Designing an antibody Fv against a ribonuclease P protein

The target is the protein component of ribonuclease P from a Spirochaetaceae bacterium: MRRSLTRHERLRGRQDIENVFHRGSAYRCRGLAMKCSENGLTWSRVLVVSPRSVGKAVRRNRLRRIGKEIFRTIKYAVCDGYDFVFVVYPGDYSFGARRQQFIRVLSDANLLTIL

The starting Fv is: VH: QVQLPESGPRLVKPSETLSLTCSVSGESDFDGRSAATWIRQHPGKGLEWIGNIVPPDLIGYSPSLKTRLTISIDTSKNQFYLRLNSATAADTAVYYCARLTRIRNSSGFNVWVMGVWGQGTTVTVSS VL: DIVMTQSPLSLPVTPGEPASISCRSSQSLDASNGLRRLDWYLQKPGQSPQLLIYLASNRFSGVPDRFSGSGSGTYFTLKISRVEAEDVGVYYCMQSLQTPHTFGQGTKVEIK

Antibody residues carry HC for the heavy chain or LC for the light chain, and unprefixed residues belong to the target. Numbering runs sequentially along each chain, following no antibody scheme. Every structure and outcome here is computed, and nothing has been measured.

The site mixes nonpolar and charged surfaces. HC CDR2 lies against helical residues Tyr76, Arg99, Gln100 and Ile103 and reaches Ile114 in the C-terminal tail, while LC CDR3 meets Leu115. HC CDR3 covers loop residues Thr42 and Asp80, and LC CDR1 reaches strand residues Glu38 and Tyr82. Each variant is built on and compared with the working design, the best so far.

The first variant changes HC Asp29 to Asn, HC Phe30 to Tyr and HC Gly108 to Arg, and is strongly disfavored by the calculation. Originally HC Asp29 has no steady partner, HC Phe30 grazes Met1 and Tyr76, and HC Gly108 grazes Thr42. The variant cannot be placed reliably, and these light contacts do not explain why, though CDR3 may need the flexibility of glycine.

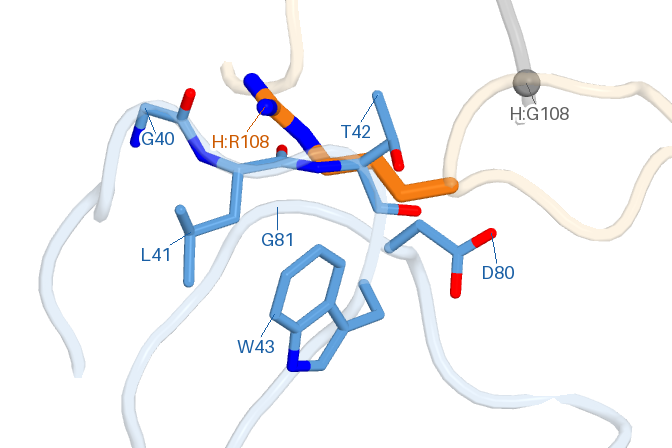
HC Gly108 to Arg is overlaid on the earlier pose near Thr42 and Asp80, with the old residue gray, the new one orange and the target blue. These views use one predicted model apiece and draw its polar contacts as dashes; the text goes by what most predictions agree on, which may be fewer bonds.

Changing HC Asp31 to Ser, HC Pro55 to Thr, HC Leu58 to Tyr and HC Ile59 to Arg comes out far behind in the prediction. Of the original residues, HC Pro55 makes a backbone hydrogen bond to Tyr76, and HC Leu58 rests against Tyr76 and Ile103. Tyrosine may be too bulky for the leucine's place, but there is no trustworthy new pose to check.

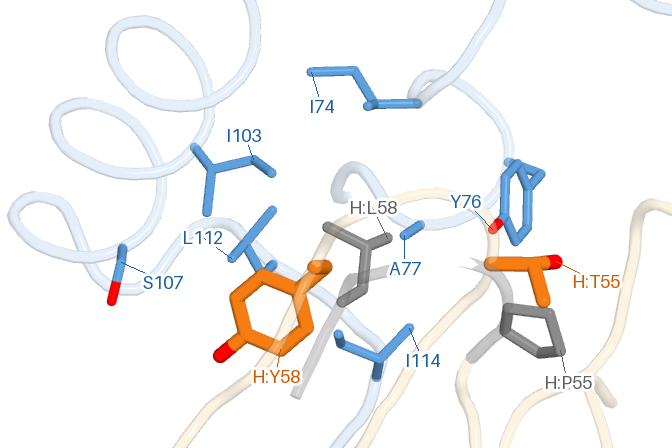
HC Leu58 to Tyr and HC Pro55 to Thr are shown with Tyr76, Ala77 and Ile103.

The calculation also heavily disfavors HC Ile59 to Leu with HC Arg102 to Met and LC Ser32 to Asn. The original heavy-chain residues only brush Leu115 and Tyr76, respectively, whereas LC Ser32 lies against Glu38 and hydrogen bonds to Tyr82. No dependable pose emerges, so the cause stays open.

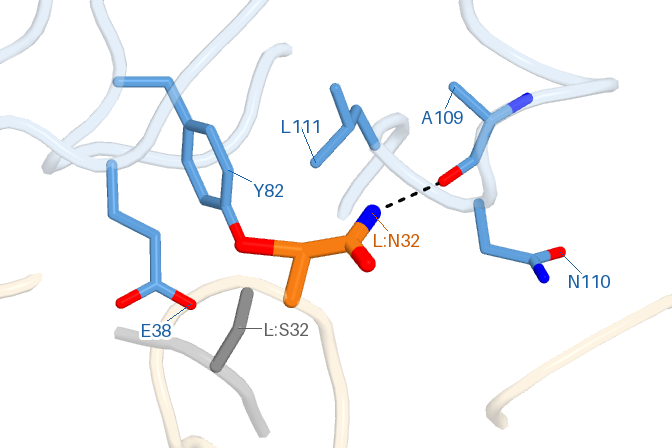
LC Ser32 to Asn appears beside Glu38 and Tyr82.

With HC Val54 to Pro, HC Pro56 to Phe and HC Arg102 to Ser, the Fv falls far behind in the prediction. HC Val54 had contacted Tyr76 and Ile114, with HC Pro56 just reaching Arg99. Because proline restricts the backbone, moving one could reshape CDR2, although the new pose is too uncertain to tell. The starting Fv remains the working design.

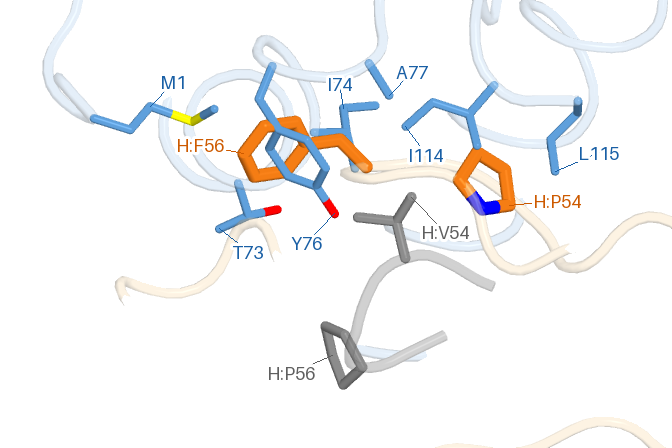
HC Pro56 to Phe and HC Val54 to Pro are overlaid on the earlier pose near Tyr76 and Ile114.

The next variant combines HC Gly32 to Asp, HC Val54 to Leu, HC Pro55 to Asp and LC Ser32 to Gly. It is strongly favored by the calculation and becomes the working design. HC Leu54, a carbon longer than valine, keeps Tyr76 and Ile114, reaches Ala77 and Leu115, and makes a backbone hydrogen bond to Tyr76. HC Asp55 hydrogen bonds to Tyr76 and adds a salt bridge with Arg99, which proline cannot do.

HC Asp32 and LC Gly32 have no steady partners, so the LC Ser32 contacts are gone, and HC Trp112 loses its bond to the Tyr76 backbone. Fuller nonpolar contact and charge pairing in CDR2 probably outweigh these losses, but no mutation is tested alone.

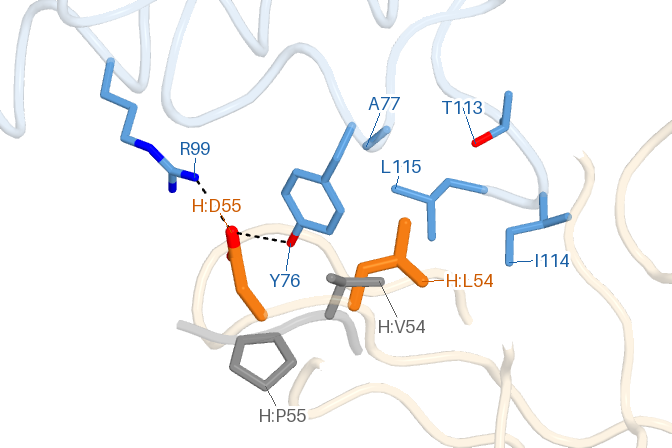
HC Val54 to Leu and HC Pro55 to Asp are drawn among Tyr76, Ala77, Arg99, Ile114 and Leu115.

Adding HC Asp29 to Val, HC Asp31 to Ser, HC Gly115 to Ala and LC Ala31 to Gln comes out ahead in the prediction, and all are kept. HC Asp31 had leaned on Met1, while its replacement only skims Tyr76. The other mutated positions have no steady target contact. Nearby, HC Asp32 settles against Tyr76 as HC Arg33 leaves it, suggesting a CDR1 adjustment without clearly explaining the gain.

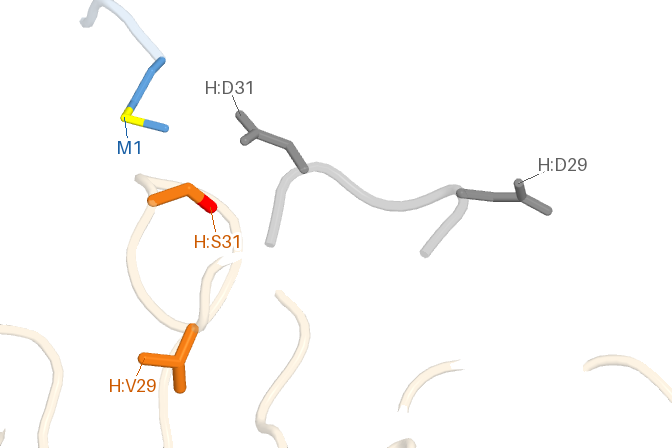
HC Asp31 to Ser and HC Asp29 to Val are shown with Met1, the old binder overlaid on the new pose.

HC Phe30 to Asn, HC Ala36 to Ser and LC Ser96 to Thr are together favored by the calculation and join the working design. None holds a steady target contact before or after, and HC Asp55 even loses its hydrogen bond to Tyr76. The interface contacts do not account for this result.

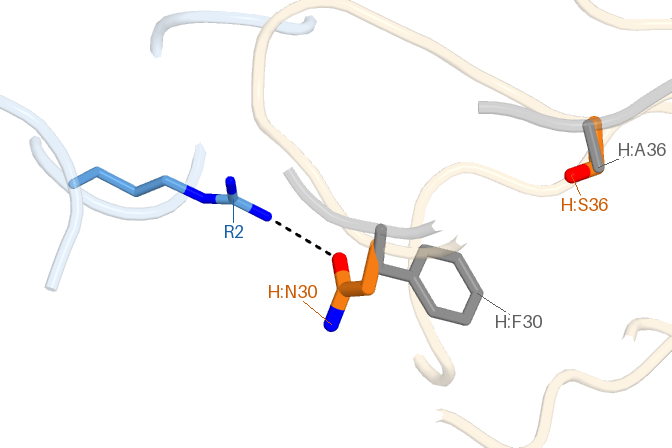
HC Phe30 to Asn and HC Ala36 to Ser appear with Arg2.

A variant carrying HC Gly60 to Arg, LC Thr99 to Ser and LC His101 to Asp comes out behind in the prediction and is set aside. HC Arg60 lies along Leu115 and hydrogen bonds to its backbone, far more than glycine offered. However, the LC Thr99 contact with Leu115 and the LC His101 contact with Ile114 vanish. The pose shifts, taking HC Leu54 off Tyr76 and Ala77 and parting HC Asp55 from Arg99. The new hold on the tail apparently does not repay those losses.

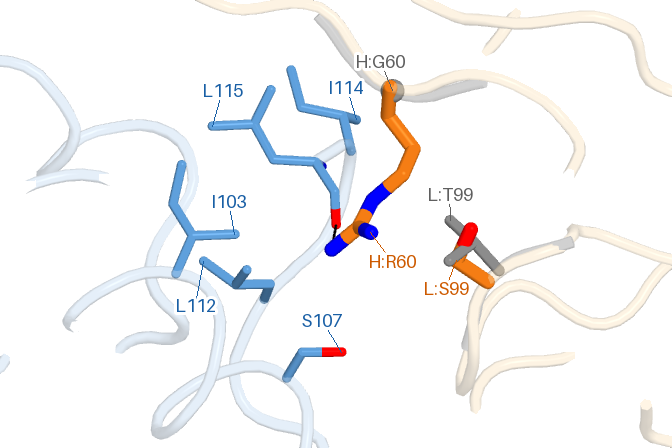
HC Gly60 to Arg and LC Thr99 to Ser are shown near Ile114 and Leu115, the old binder overlaid on the new pose.

The calculation strongly disfavors HC Asp32 to Glu with HC Ala35 to Leu and HC Leu58 to Phe. Locally, things look reasonable: HC Glu32 keeps Arg2 and Tyr76, and HC Leu35 closes on Ile114. HC Phe58 trades Tyr76 for Ile74, Ala77 and Arg99. Yet HC Leu54 loses Tyr76, Ala77 and Ile114, so the larger side chains may gain their contacts at its expense.

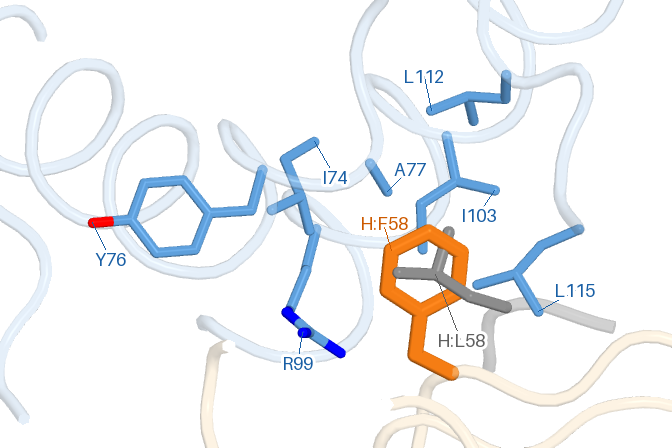
HC Leu58 to Phe is drawn with Ile74, Tyr76, Ala77, Arg99 and Ile103.

Combining HC Leu58 to Phe with HC Gly60 to Ile, HC Ser107 to Arg and LC Thr99 to Val also lands far behind in the prediction. The ring again takes up Ala77 while HC Leu54 loses it, supporting the idea that they compete for space. HC Ile60 and HC Arg107 make only glancing contacts. Leu115 slips away from HC Leu54, HC Phe58 and LC Val99, and the salt bridge from HC Asp57 to Arg99 breaks.

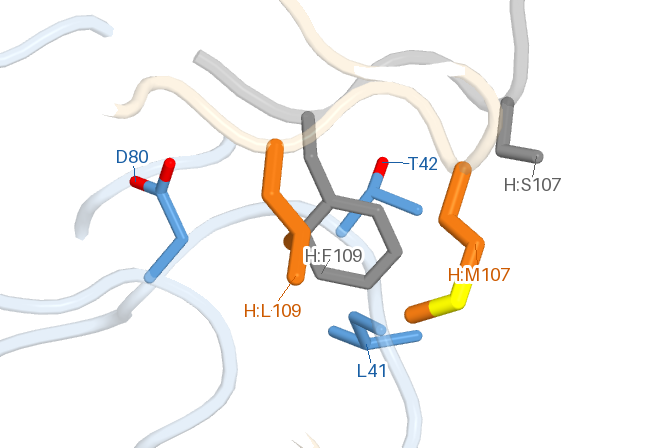
HC Phe109 to Leu and HC Ser107 to Met are shown with Leu41, Thr42 and Asp80.



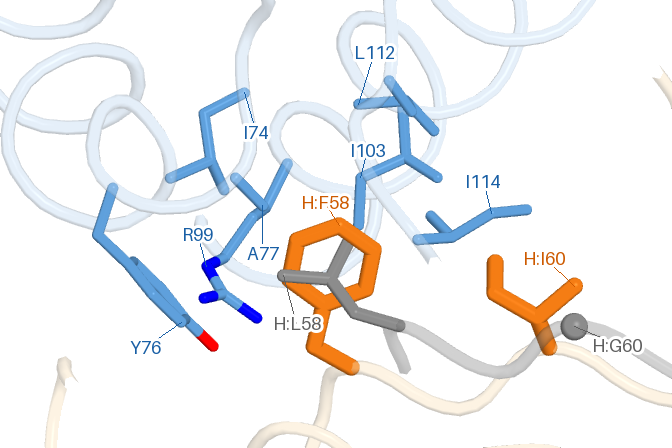
HC Leu58 to Phe and HC Gly60 to Ile appear among Tyr76, Ala77, Ile103 and Leu112.

Mutating HC Leu54 to Arg, HC Leu58 to Asp and HC Arg102 to Ser is heavily disfavored by the calculation. Between them, the leucines had covered Tyr76, Ala77, Ile103, Leu112, Ile114 and Leu115. In a different pose, their replacements retain only Tyr76. Burying charges on such a nonpolar surface is costly, which is the likely explanation.

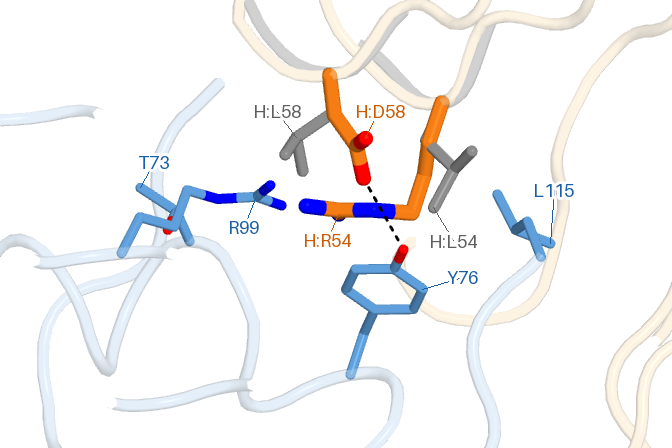
HC Leu58 to Asp and HC Leu54 to Arg are shown with Tyr76, Arg99 and Leu115, the old binder overlaid on the new pose.

The variant with HC Asp55 to Glu, HC Thr101 to Ser and LC Asp30 to Leu comes out ahead in the prediction and becomes the working design. HC Glu55 keeps the Arg99 salt bridge and regains the Tyr76 hydrogen bond. The other mutated residues have no steady partners, but HC Leu100 now meets Ile114, HC Trp112 meets Thr113, and the LC Gly32 backbone bonds to Tyr82. Glutamate's reach may help, though aspartate makes the same bonds in other variants, so the gain could be indirect.

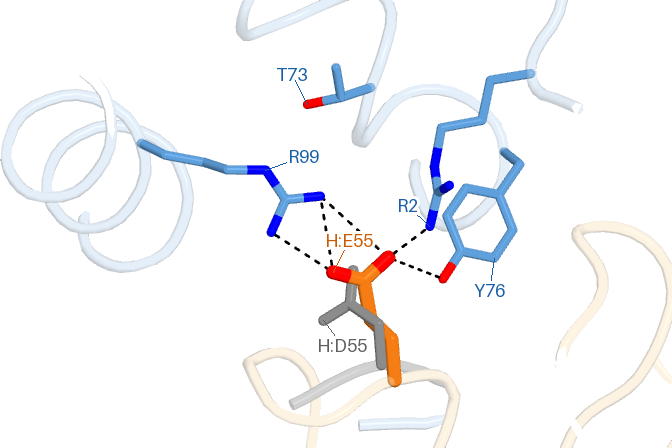
HC Asp55 to Glu is drawn beside Tyr76 and Arg99.

Taking HC Glu55 to Asp, HC Ser101 to Lys and LC Gln31 to Phe puts the Fv behind in the prediction. HC Asp55 preserves the bonds to Tyr76 and Arg99, and HC Lys101 finds no partner. LC Phe31 lies against Cys79, Tyr82 and Leu111, where glutamine made little contact, but LC Gly32 and LC Asn33 lose their hold on Tyr82. The ring may be displacing its neighbors.

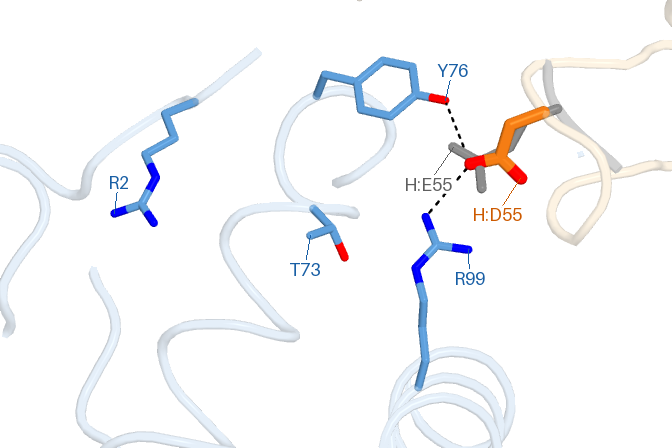
HC Glu55 to Asp is shown with Thr73, Tyr76 and Arg99.

Returning HC Asp32 to Gly, HC Leu54 to Val, HC Glu55 to Pro and HC Ala115 to Gly is disfavored by the calculation. HC Val54 holds only Ile114, and HC Pro55 exchanges the Tyr76 and Arg99 interactions for a backbone hydrogen bond to Arg3. HC Gly32 merely brushes Tyr76. This fits a useful role for the leucine and the acid in CDR2, without separating their contributions.

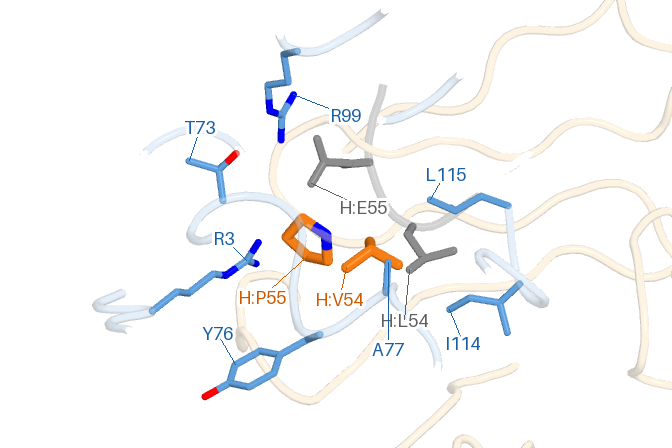
HC Leu54 to Val and HC Glu55 to Pro appear with Arg3, Tyr76, Arg99 and Ile114.

HC Phe109 to His, LC Arg37 to Asn and LC Thr96 to Asn together come out behind in the prediction. The smaller, more polar histidine keeps Thr42 but loses Asp80, and the backbone bond from HC Asn110 to Asp80 goes too. Both light-chain positions give up faint contacts with Thr113, which HC Trp112 also leaves. Loosening at either patch could be responsible.

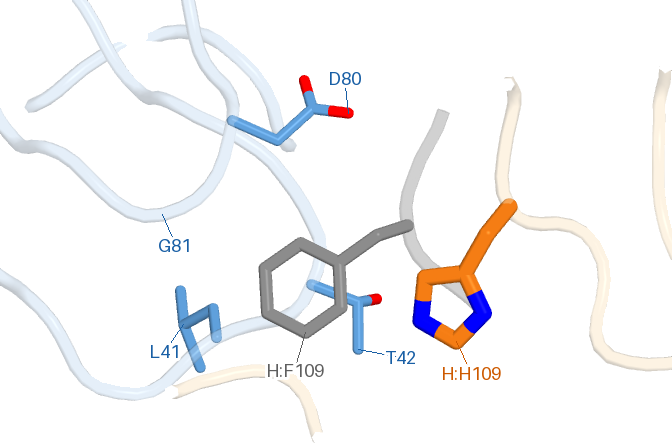
HC Phe109 to His is drawn beside Thr42 and Asp80.

The best design overall is the one reached by adding HC Glu55, HC Ser101 and LC Leu30: VH: QVQLPESGPRLVKPSETLSLTCSVSGESVNSDRSASTWIRQHPGKGLEWIGNILEPDLIGYSPSLKTRLTISIDTSKNQFYLRLNSATAADTAVYYCARLSRIRNSSGFNVWVMAVWGQGTTVTVSS VL: DIVMTQSPLSLPVTPGEPASISCRSSQSLLQGNGLRRLDWYLQKPGQSPQLLIYLASNRFSGVPDRFSGSGSGTYFTLKISRVEAEDVGVYYCMQTLQTPHTFGQGTKVEIK

It also carries forward HC Val29, HC Asn30, HC Ser31, HC Asp32, HC Ser36, HC Leu54, HC Ala115, LC Gln31, LC Gly32 and LC Thr96. It comes out far ahead of the starting Fv in the prediction, with a confidently modelled interface, although HC Arg33 sits near the like-charged Arg3.

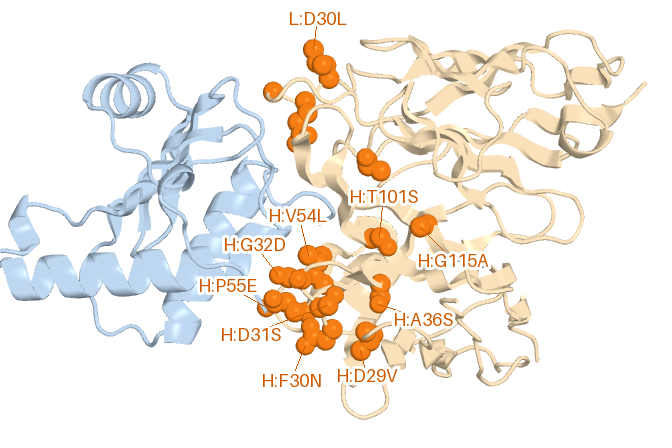
The final complex shows the target in pale blue and the Fv in pale orange, with side chains that differ from the start as orange spheres.

For this target, the predictions favor medium-sized aliphatic side chains, HC Leu54 and HC Leu58, over Tyr76, Ala77, Ile103, Ile114 and Leu115. Beside them they favor acids at HC positions 55 and 57, facing Arg99. The preferred design also holds the tail with LC Thr99 and LC His101, covers Thr42 and Asp80 with the aromatic HC Phe109, and meets Tyr82 with LC Gly32 and LC Asn33.

Since the mutations come in groups, individual preferences remain inferences. The calculations argue against charging the central leucine positions, putting an aromatic ring at HC position 58, or giving up the contacts with Arg99, Asp80 and the tail. A larger side chain often gains contacts while its neighbors lose theirs, and the predictions repeatedly disfavor that exchange.